# Side-chain replacements in a minibinder against a bacterial acyltransferase

The target is a 1-acyl-sn-glycerol-3-phosphate acyltransferase from Eubacteriales, or possibly one domain of it.

Target sequence: MYKIIRFIGIIIGHLCFRFDIKGKENLNQENNFILAGNHRSNWDPIFLAMNLGTNVAFFAKKELYENPFMRFVLTKSNAIKVDREKADIKAIKDVMRTLKNGNNLIFFPEGTRNVDGTAKAKEGIHLIAKRTGTNIIPCHIETNYKLFSKVKITFGEIINVDEFEQFEGDFSENLMKRILSL

Starting minibinder, 67 residues: MTFEEFKQAIKDYAEANPDSSDEIMDILLDHADDFTNDQFDEILAELVELSPDFQELLDFMRSFANV

Backbone model:
């Protein structure tokens, strides 16, 4: 079911948008990775997934499952349900299992910003990447999301988490700077 | 096992093992389907009361709240 939904999505995406892809060769990796991008629209996971194989997972907010159509699509997809309000141990376990099983993960670091001005509380993807031994590929999405508009996606070089964490500053902020520099 | 029994067992383990955040994280993950997110949040809050060293574990477990 997911393969059919993905194939239809790719066709619709190319009919609705003009894609300008740079650096796609950086996705040629022996091991799975976390694909980290900037986020402005619900289209963004779709735009990124179109460039990956069938072994890709992504986050879906718990509220999206309230719509019966979206619930069907998400349930048949590699979506990881997340609860925005509390500790979400099940989401963390699902992410770690997905990465250990060899799936790629689409992630948007902007959702982990520390809202009080300190950069400490929302670094979960950093720790998960370390515990699973999974590297990160940054990517930058540039589009106005209008029908038939250009969608430019630039994939950067793979980031080794152990090396990247040694830079000064917040891991997620440094990752976003890398993403936006592409 | 009831939630109160599980919570007390985690707290007893934390008191007996002062540098046990990784072990406690693994235990919570193993029981992820057994309790609610509210219940896990309660355990983590009480662990921070026992020792501030557990604040990082609490912060990690809340890290996907704004995905």
């Amino acid at each position: 079911m997911y393969k059919i939904i993905r194939f239809i999505g790719i066709i619709i995406g190319h009919l609705c948008f003009r894609f300008d892809i740079k650096g796609k060769e950086n996705l040629n990796q022996e091991n799975n990775f976390i694909l980290a991008g900037n986020h402005r629209s619900n289209w963004d996971p779709i735009f990124l997934a179109m460039n990956l194989g069938t072994n890709v997972a992504f986050f879906a907010k718990k509220e999206l499952y309230e719509n019966p159509f979206m619930r069907f699509v998400l349930t048949k997809s590699n979506a990881i349900k997340v609860d925005r309000e509390k500790a979400d141990i099940k989401a963390i376990k699902d992410v770690m299992r997905t990465l250990k099983n060899g799936n790629n993960l689409i992630f948007f670091p902007e959702g982990t910003r520390n809202v009080d001005g300190t950069a400490k509380a929302k670094e979960g993807i950093h720790l998960i990447a370390k515990r699973t031994g999974t590297n990160i590929i940054p990517c930058h999405i540039e589009t106005n999301y209008k029908l038939f508009s250009k969608v430019k996606i630039t994939f950067g070089e793979i980031i080794n988490v152990d090396e990247f964490e040694q830079f000064e500053g917040d891991f997620s902020e440094n990752l976003m700077k890398r993403i936006l520099s592409l | 096992m009831t939630f109160e029994e599980f919570k007390q067992a985690i707290k007893d383990y934390a008191e007996a093992n002062p540098d046990s955040s990784d072990e406690i994280m693994d235990i919570l993950l193993d029981h992820a389907d057994d309790f609610t997110n509210d219940q896990f949040d309660e355990i983590l809050a009480e662990l921070v009361e026992l020792s501030p060293d557990f604040q990082e574990l609490l912060d990690f477990m809340r890290s996907f709240a704004n995905v």

The site centers on a target loop containing K86 and A87 and the following helix, which carries I89, I92 and K93. It extends to target strand residues F59 and F107 and to a helix bearing L127, I128 and R131.

All structures and outcomes here are computed predictions, not laboratory measurements. Each trial modifies the baseline, meaning the best design so far. Residues belong to the binder unless marked as the target's.

## Trial 1

D22W, D41W, R62Y and V67E are made together. Initially, D22 forms a salt bridge with target R131, D41 hydrogen-bonds to the backbone of target A87, R62 rests against that alanine, and V67 touches target F59.

The variant shows a predicted loss of affinity and is set aside. It cannot be placed reliably on the target, so no contacts explain the loss.

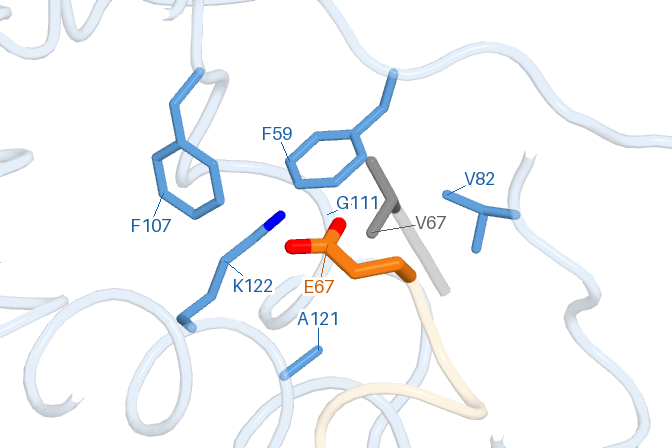
V67E, with the old side chain gray, the new one orange, and target residues including F59 and F107 blue. Throughout, dashed lines are the polar contacts of just the one model drawn; the text goes by what most predictions agree on, which may be fewer bonds.

## Trial 2

This trial combines L29W, A32I, F40I and F64M. L29, A32 and F40 surround target I89, with L29 also reaching target I92 and K93. F64 contacts target F59, I92 and I128.

The predicted outcome is a large loss of affinity, and the baseline stands. No dependable binding geometry emerges. Reshaping so much nonpolar surface may spoil the fit, but no single replacement can be blamed.

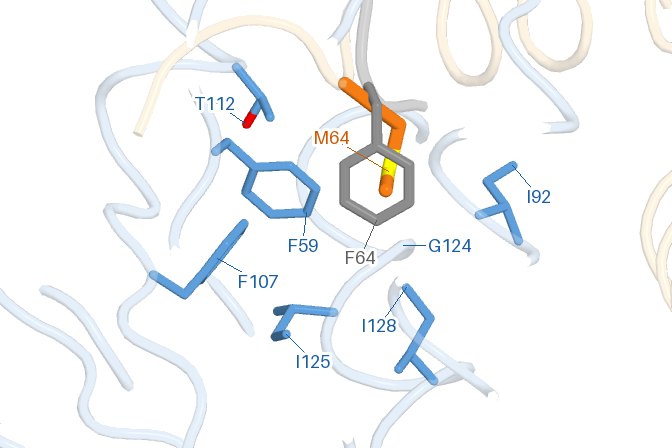
F64M beside target F59, I92, F107 and I128.

## Trial 3

M61A is paired with V67Q. M61 touches target I89 and I92 and shares a backbone hydrogen bond with target D88, while V67 meets target F59.

On this prediction, the pair would make binding much stronger, and it enters the baseline. A61 keeps the backbone bond and sits against target A87. Q67 contacts target F59 and F107 and hydrogen-bonds to the backbone of target F108. M25 shifts from target R131 to target I89. Reduced crowding at 61, the new amide at 67, or both could account for the gain.

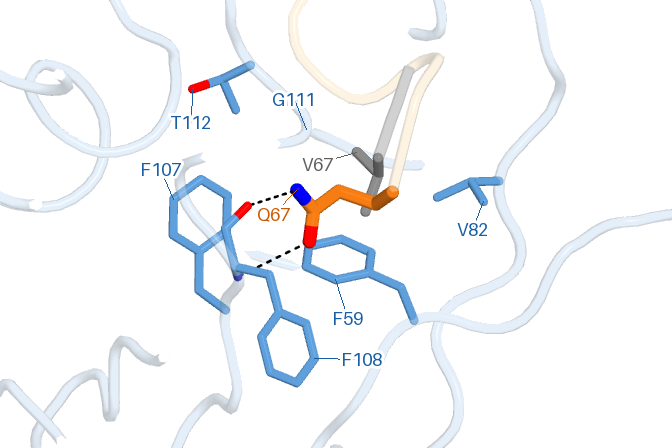
V67Q with target F59, F107 and F108.

## Trial 4

D41E lengthens a helix 3 side chain that touches target K86 and A87 and hydrogen-bonds to the latter's backbone.

The variant is predicted to bind about as well as the baseline and is not adopted. E41 keeps the hydrogen bond but loses the packing, suggesting that this packing contributes little.

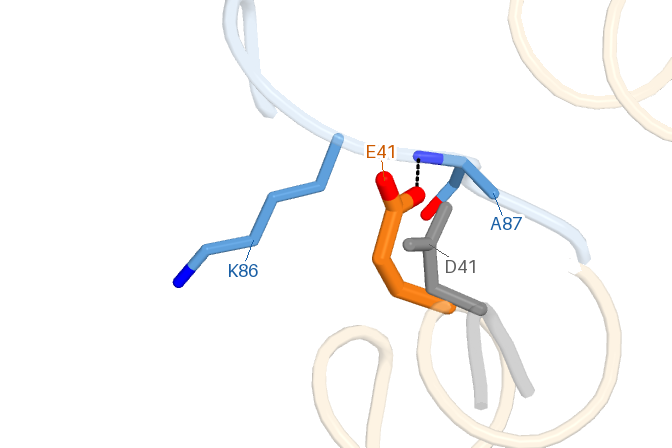
D41E next to target K86 and A87.

## Trial 5

F40L replaces a helix 3 aromatic ring that lies against target I89.

Owing to F40L, the modelled complex weakens, so F40 stays. Leucine still reaches target I89, D33 gains a salt bridge with target K93, and N37 loses its packing against target A87. The broader ring probably covers the isoleucine better.

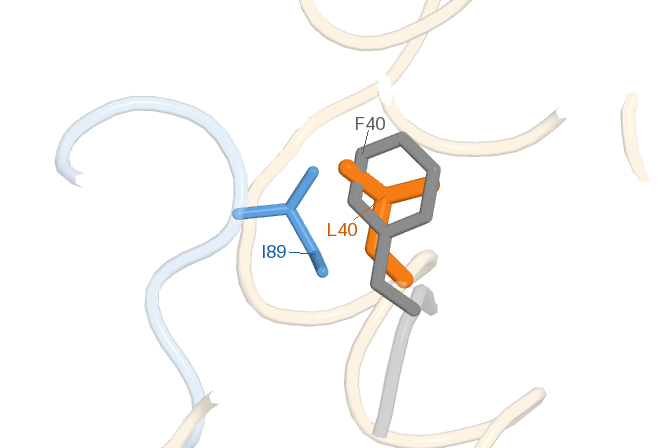
F40L alongside target I89.

## Trial 6

The replacements are M25L, L29M, D41E and F64V. M25 touches target I89, and L29 touches target I89, I92 and K93. D41 meets target K86 and A87, while F64 spans target F59, I92, F107 and I128.

Together they raise predicted affinity, and all are carried forward. L25 contacts target I92 and R131, M29 keeps its predecessor's neighbors without the backbone hydrogen bond to target K93, and E41 still bonds to target A87. V64 settles against target F59, A91 and I92, while A61 loses its backbone bond. Better nonpolar fit around target I92 is a plausible cause, since D41E alone is neutral, but individual contributions are unresolved.

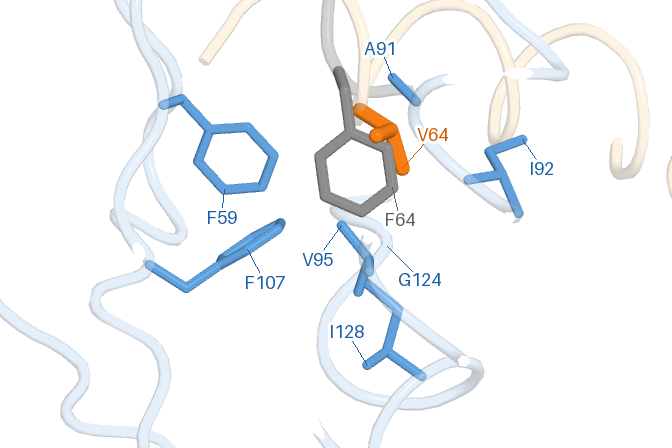
F64V among target F59, A91, I92 and I128.

## Trial 7

A32I enlarges a loop residue adjoining target I89 and K90.

This variant loses predicted affinity and is dropped. I32 additionally reaches target K93, and backbone hydrogen bonds appear nearby. However, L25 leaves target I92, L28 leaves target I89, and D33 loses its salt bridge with target K90. The branched side chain may displace its neighbors.

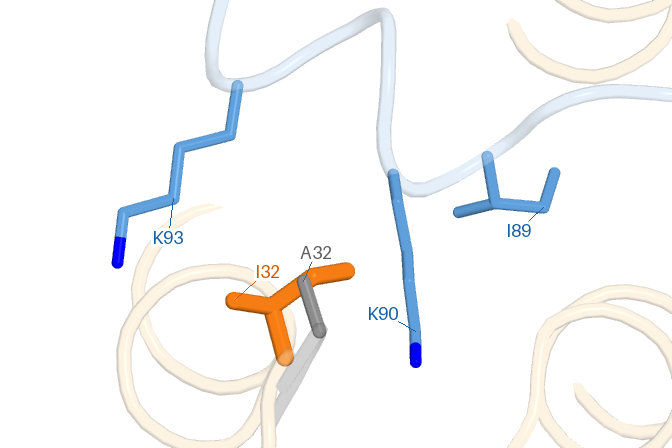
A32I with target I89, K90 and K93.

## Trial 8

D38A removes a helix 3 carboxylate that only grazes target K86.

The predicted outcome is essentially unchanged affinity, and the baseline keeps D38. A38 makes no persistent contact, while N37 gains packing against target A87. The charge at 38 appears dispensable.

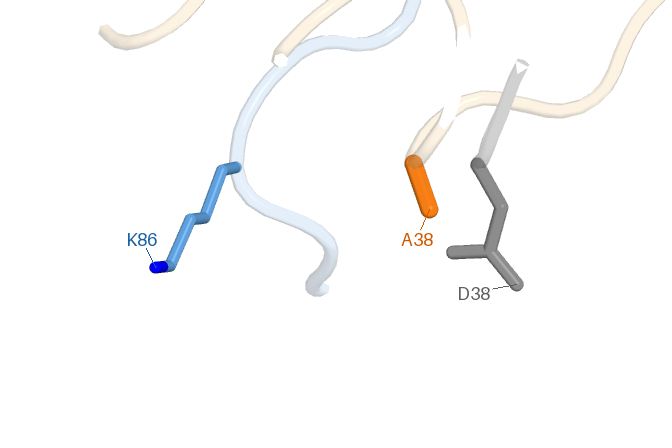
D38A near target K86.

## Trial 9

F60L alters a helix 4 residue lying against target I92, G124, L127 and I128.

On this prediction, F60L would strengthen binding, and it joins the baseline. L60 keeps the same partners. S63 now meets target T112 and M29 forms a backbone hydrogen bond with target K93, although L25 leaves target I92. The smaller side chain may let the helix seat more closely.

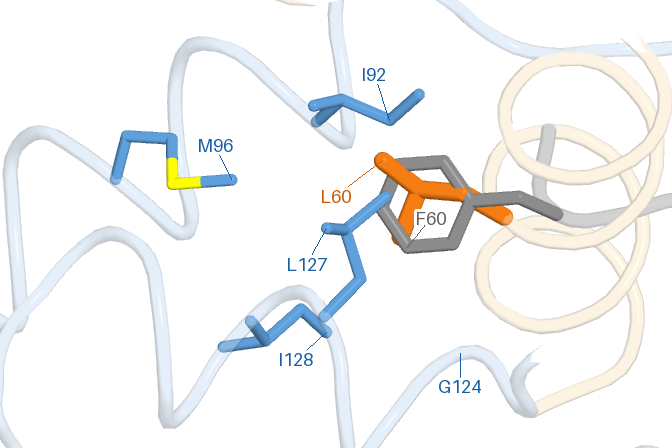
F60L facing target I92, G124, L127 and I128.

## Trial 10

L44K introduces a charge in helix 3, where leucine lightly brushes target A87 and I89.

The variant is predicted to be a much weaker binder, so L44 remains. K44 contacts target A87 and N66 reaches target G111, but L60 loses target L127. A likely cost is placing a charge in nonpolar surroundings, possibly including the binder's own core.

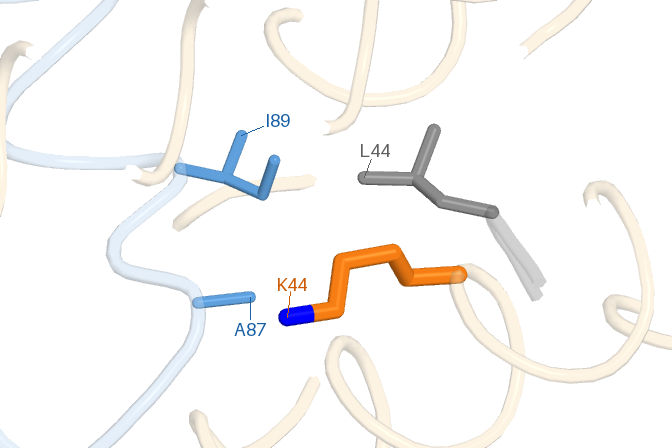
L44K beside target A87 and I89.

## Trial 11

N37W, F40Y, E41D and L60F are combined. N37 hydrogen-bonds to target D83 and lies along target K86, A87 and D88. F40 touches target I89, E41 bonds to target A87, and L60 occupies the patch around target G124.

With these replacements, the computed complex weakens greatly, and none is kept. W37 hydrogen-bonds to target D88 instead of D83 and loses target A87, while the other positions retain their partners. Tryptophan may fit the loop poorly, though the added hydroxyl at 40 and the reversal of F60L could also contribute.

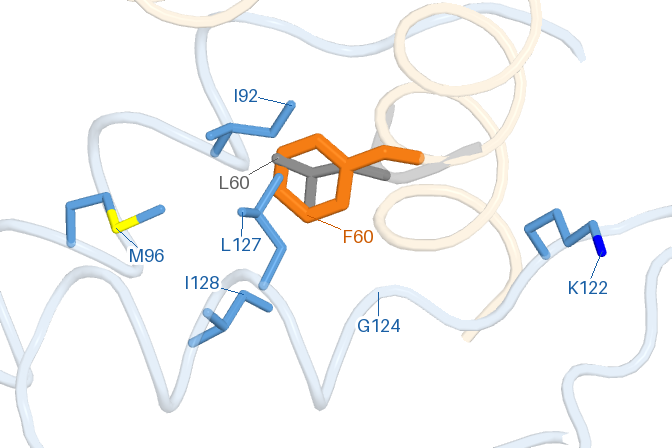
L60F with target I92, G124, L127 and I128.

## Trial 12

L25Q accompanies D59Y. L25 leans against target R131, and D59 against target A121.

The pair lowers predicted affinity, leaving the baseline in place. Q25 adds a hydrogen bond to target R131, and Y59 reaches target N114 and bonds to target D116. A61 regains its backbone bond while M29 loses its own. The new polar contacts may not repay the cost of shedding water.

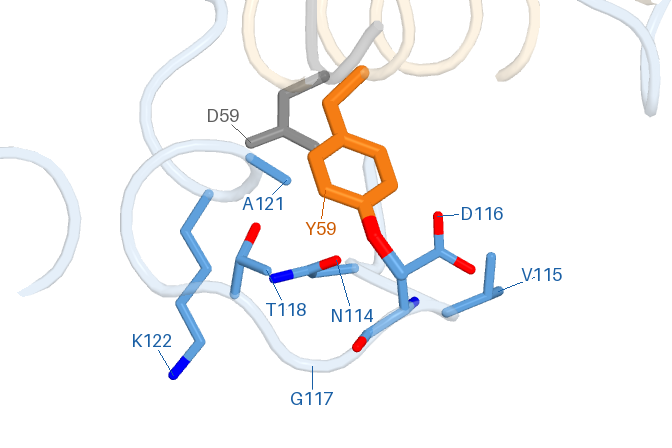
D59Y near target N114, D116 and A121.

## Trial 13

A61I and N66Y both modify helix 4. A61 touches target A87, while N66 has only marginal contact with target R84 and G111.

The variant gives a loss in predicted affinity and is not retained. I61 extends to target I89 and I92, and Y66 lies against target G111. Crowding at 61 would agree with trial 3, although neither trial isolates that position.

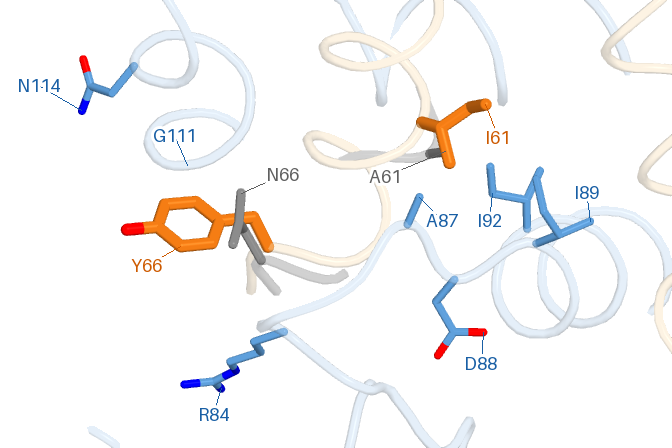
A61I and N66Y with target A87, I89, I92 and G111.

## Trial 14

D33T is made with L60F. D33 forms a salt bridge with target K90, and L60 contacts target I92, G124, L127 and I128.

The expected outcome is reduced affinity, so the baseline holds. T33 scarcely reaches the lysine, F60 keeps the same neighbors, and L25 regains target I92. Given trial 9, phenylalanine alone could explain the loss, leaving the salt bridge's value uncertain.

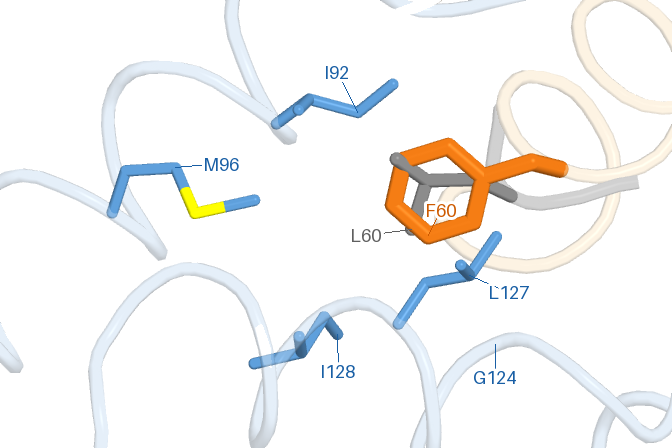
L60F beside target I92, M96, L127 and I128.

## Trial 15

E56D shortens a helix 4 residue that skims target K122 and L127.

On this prediction, binding would be about the same, and E56 stays. D56 has no stable target partner, and S63 loses target T112, suggesting that these peripheral contacts matter little.

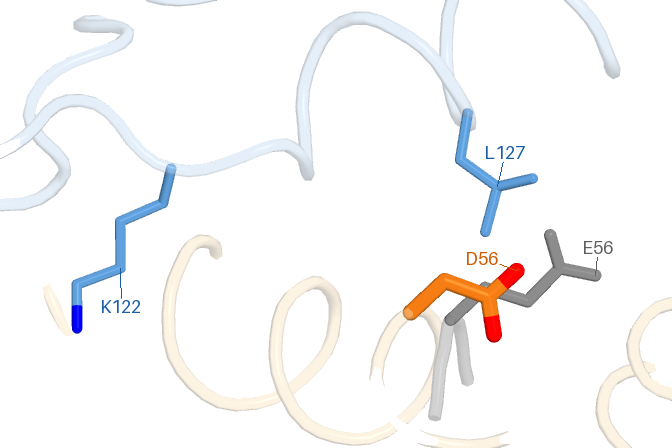
E56D near target K122 and L127.

## Final design and target preferences

The best design comes from trial 9 and carries M25L, L29M, D41E, F60L, A61 in place of M61, F64V and V67Q. Its interface is modelled with confidence, and its predicted binding is far stronger than the starting design's.

Final sequence: MTFEEFKQAIKDYAEANPDSSDEILDILMDHADDFTNDQFEEILAELVELSPDFQELLDLARSVANQ

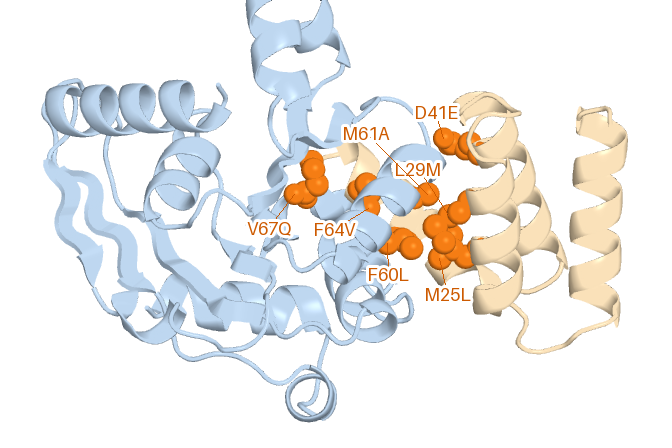
The final complex, with the target pale blue, the binder pale orange, and side chains that differ from the start as orange spheres.

The predictions favor closely fitted nonpolar side chains around target I89, I92 and I128. Single replacements support phenylalanine at 40, leucine at 44 and 60, and a small alanine at 32. Grouped replacements give less direct support to L25, M29, compact A61 and V64, and Q67, whose amide can reach the target's backbone.

Around this center, the favored design places D22 and D26 against target R131, D33 against target K90, and N37 along the target loop. Either acid serves at 41, and positions 38 and 56 tolerate the shorter side chains tried. The predictions argue against lysine at 44, extra bulk at 32 and possibly at 37 and 61, and assuming that added contacts mean a better fit.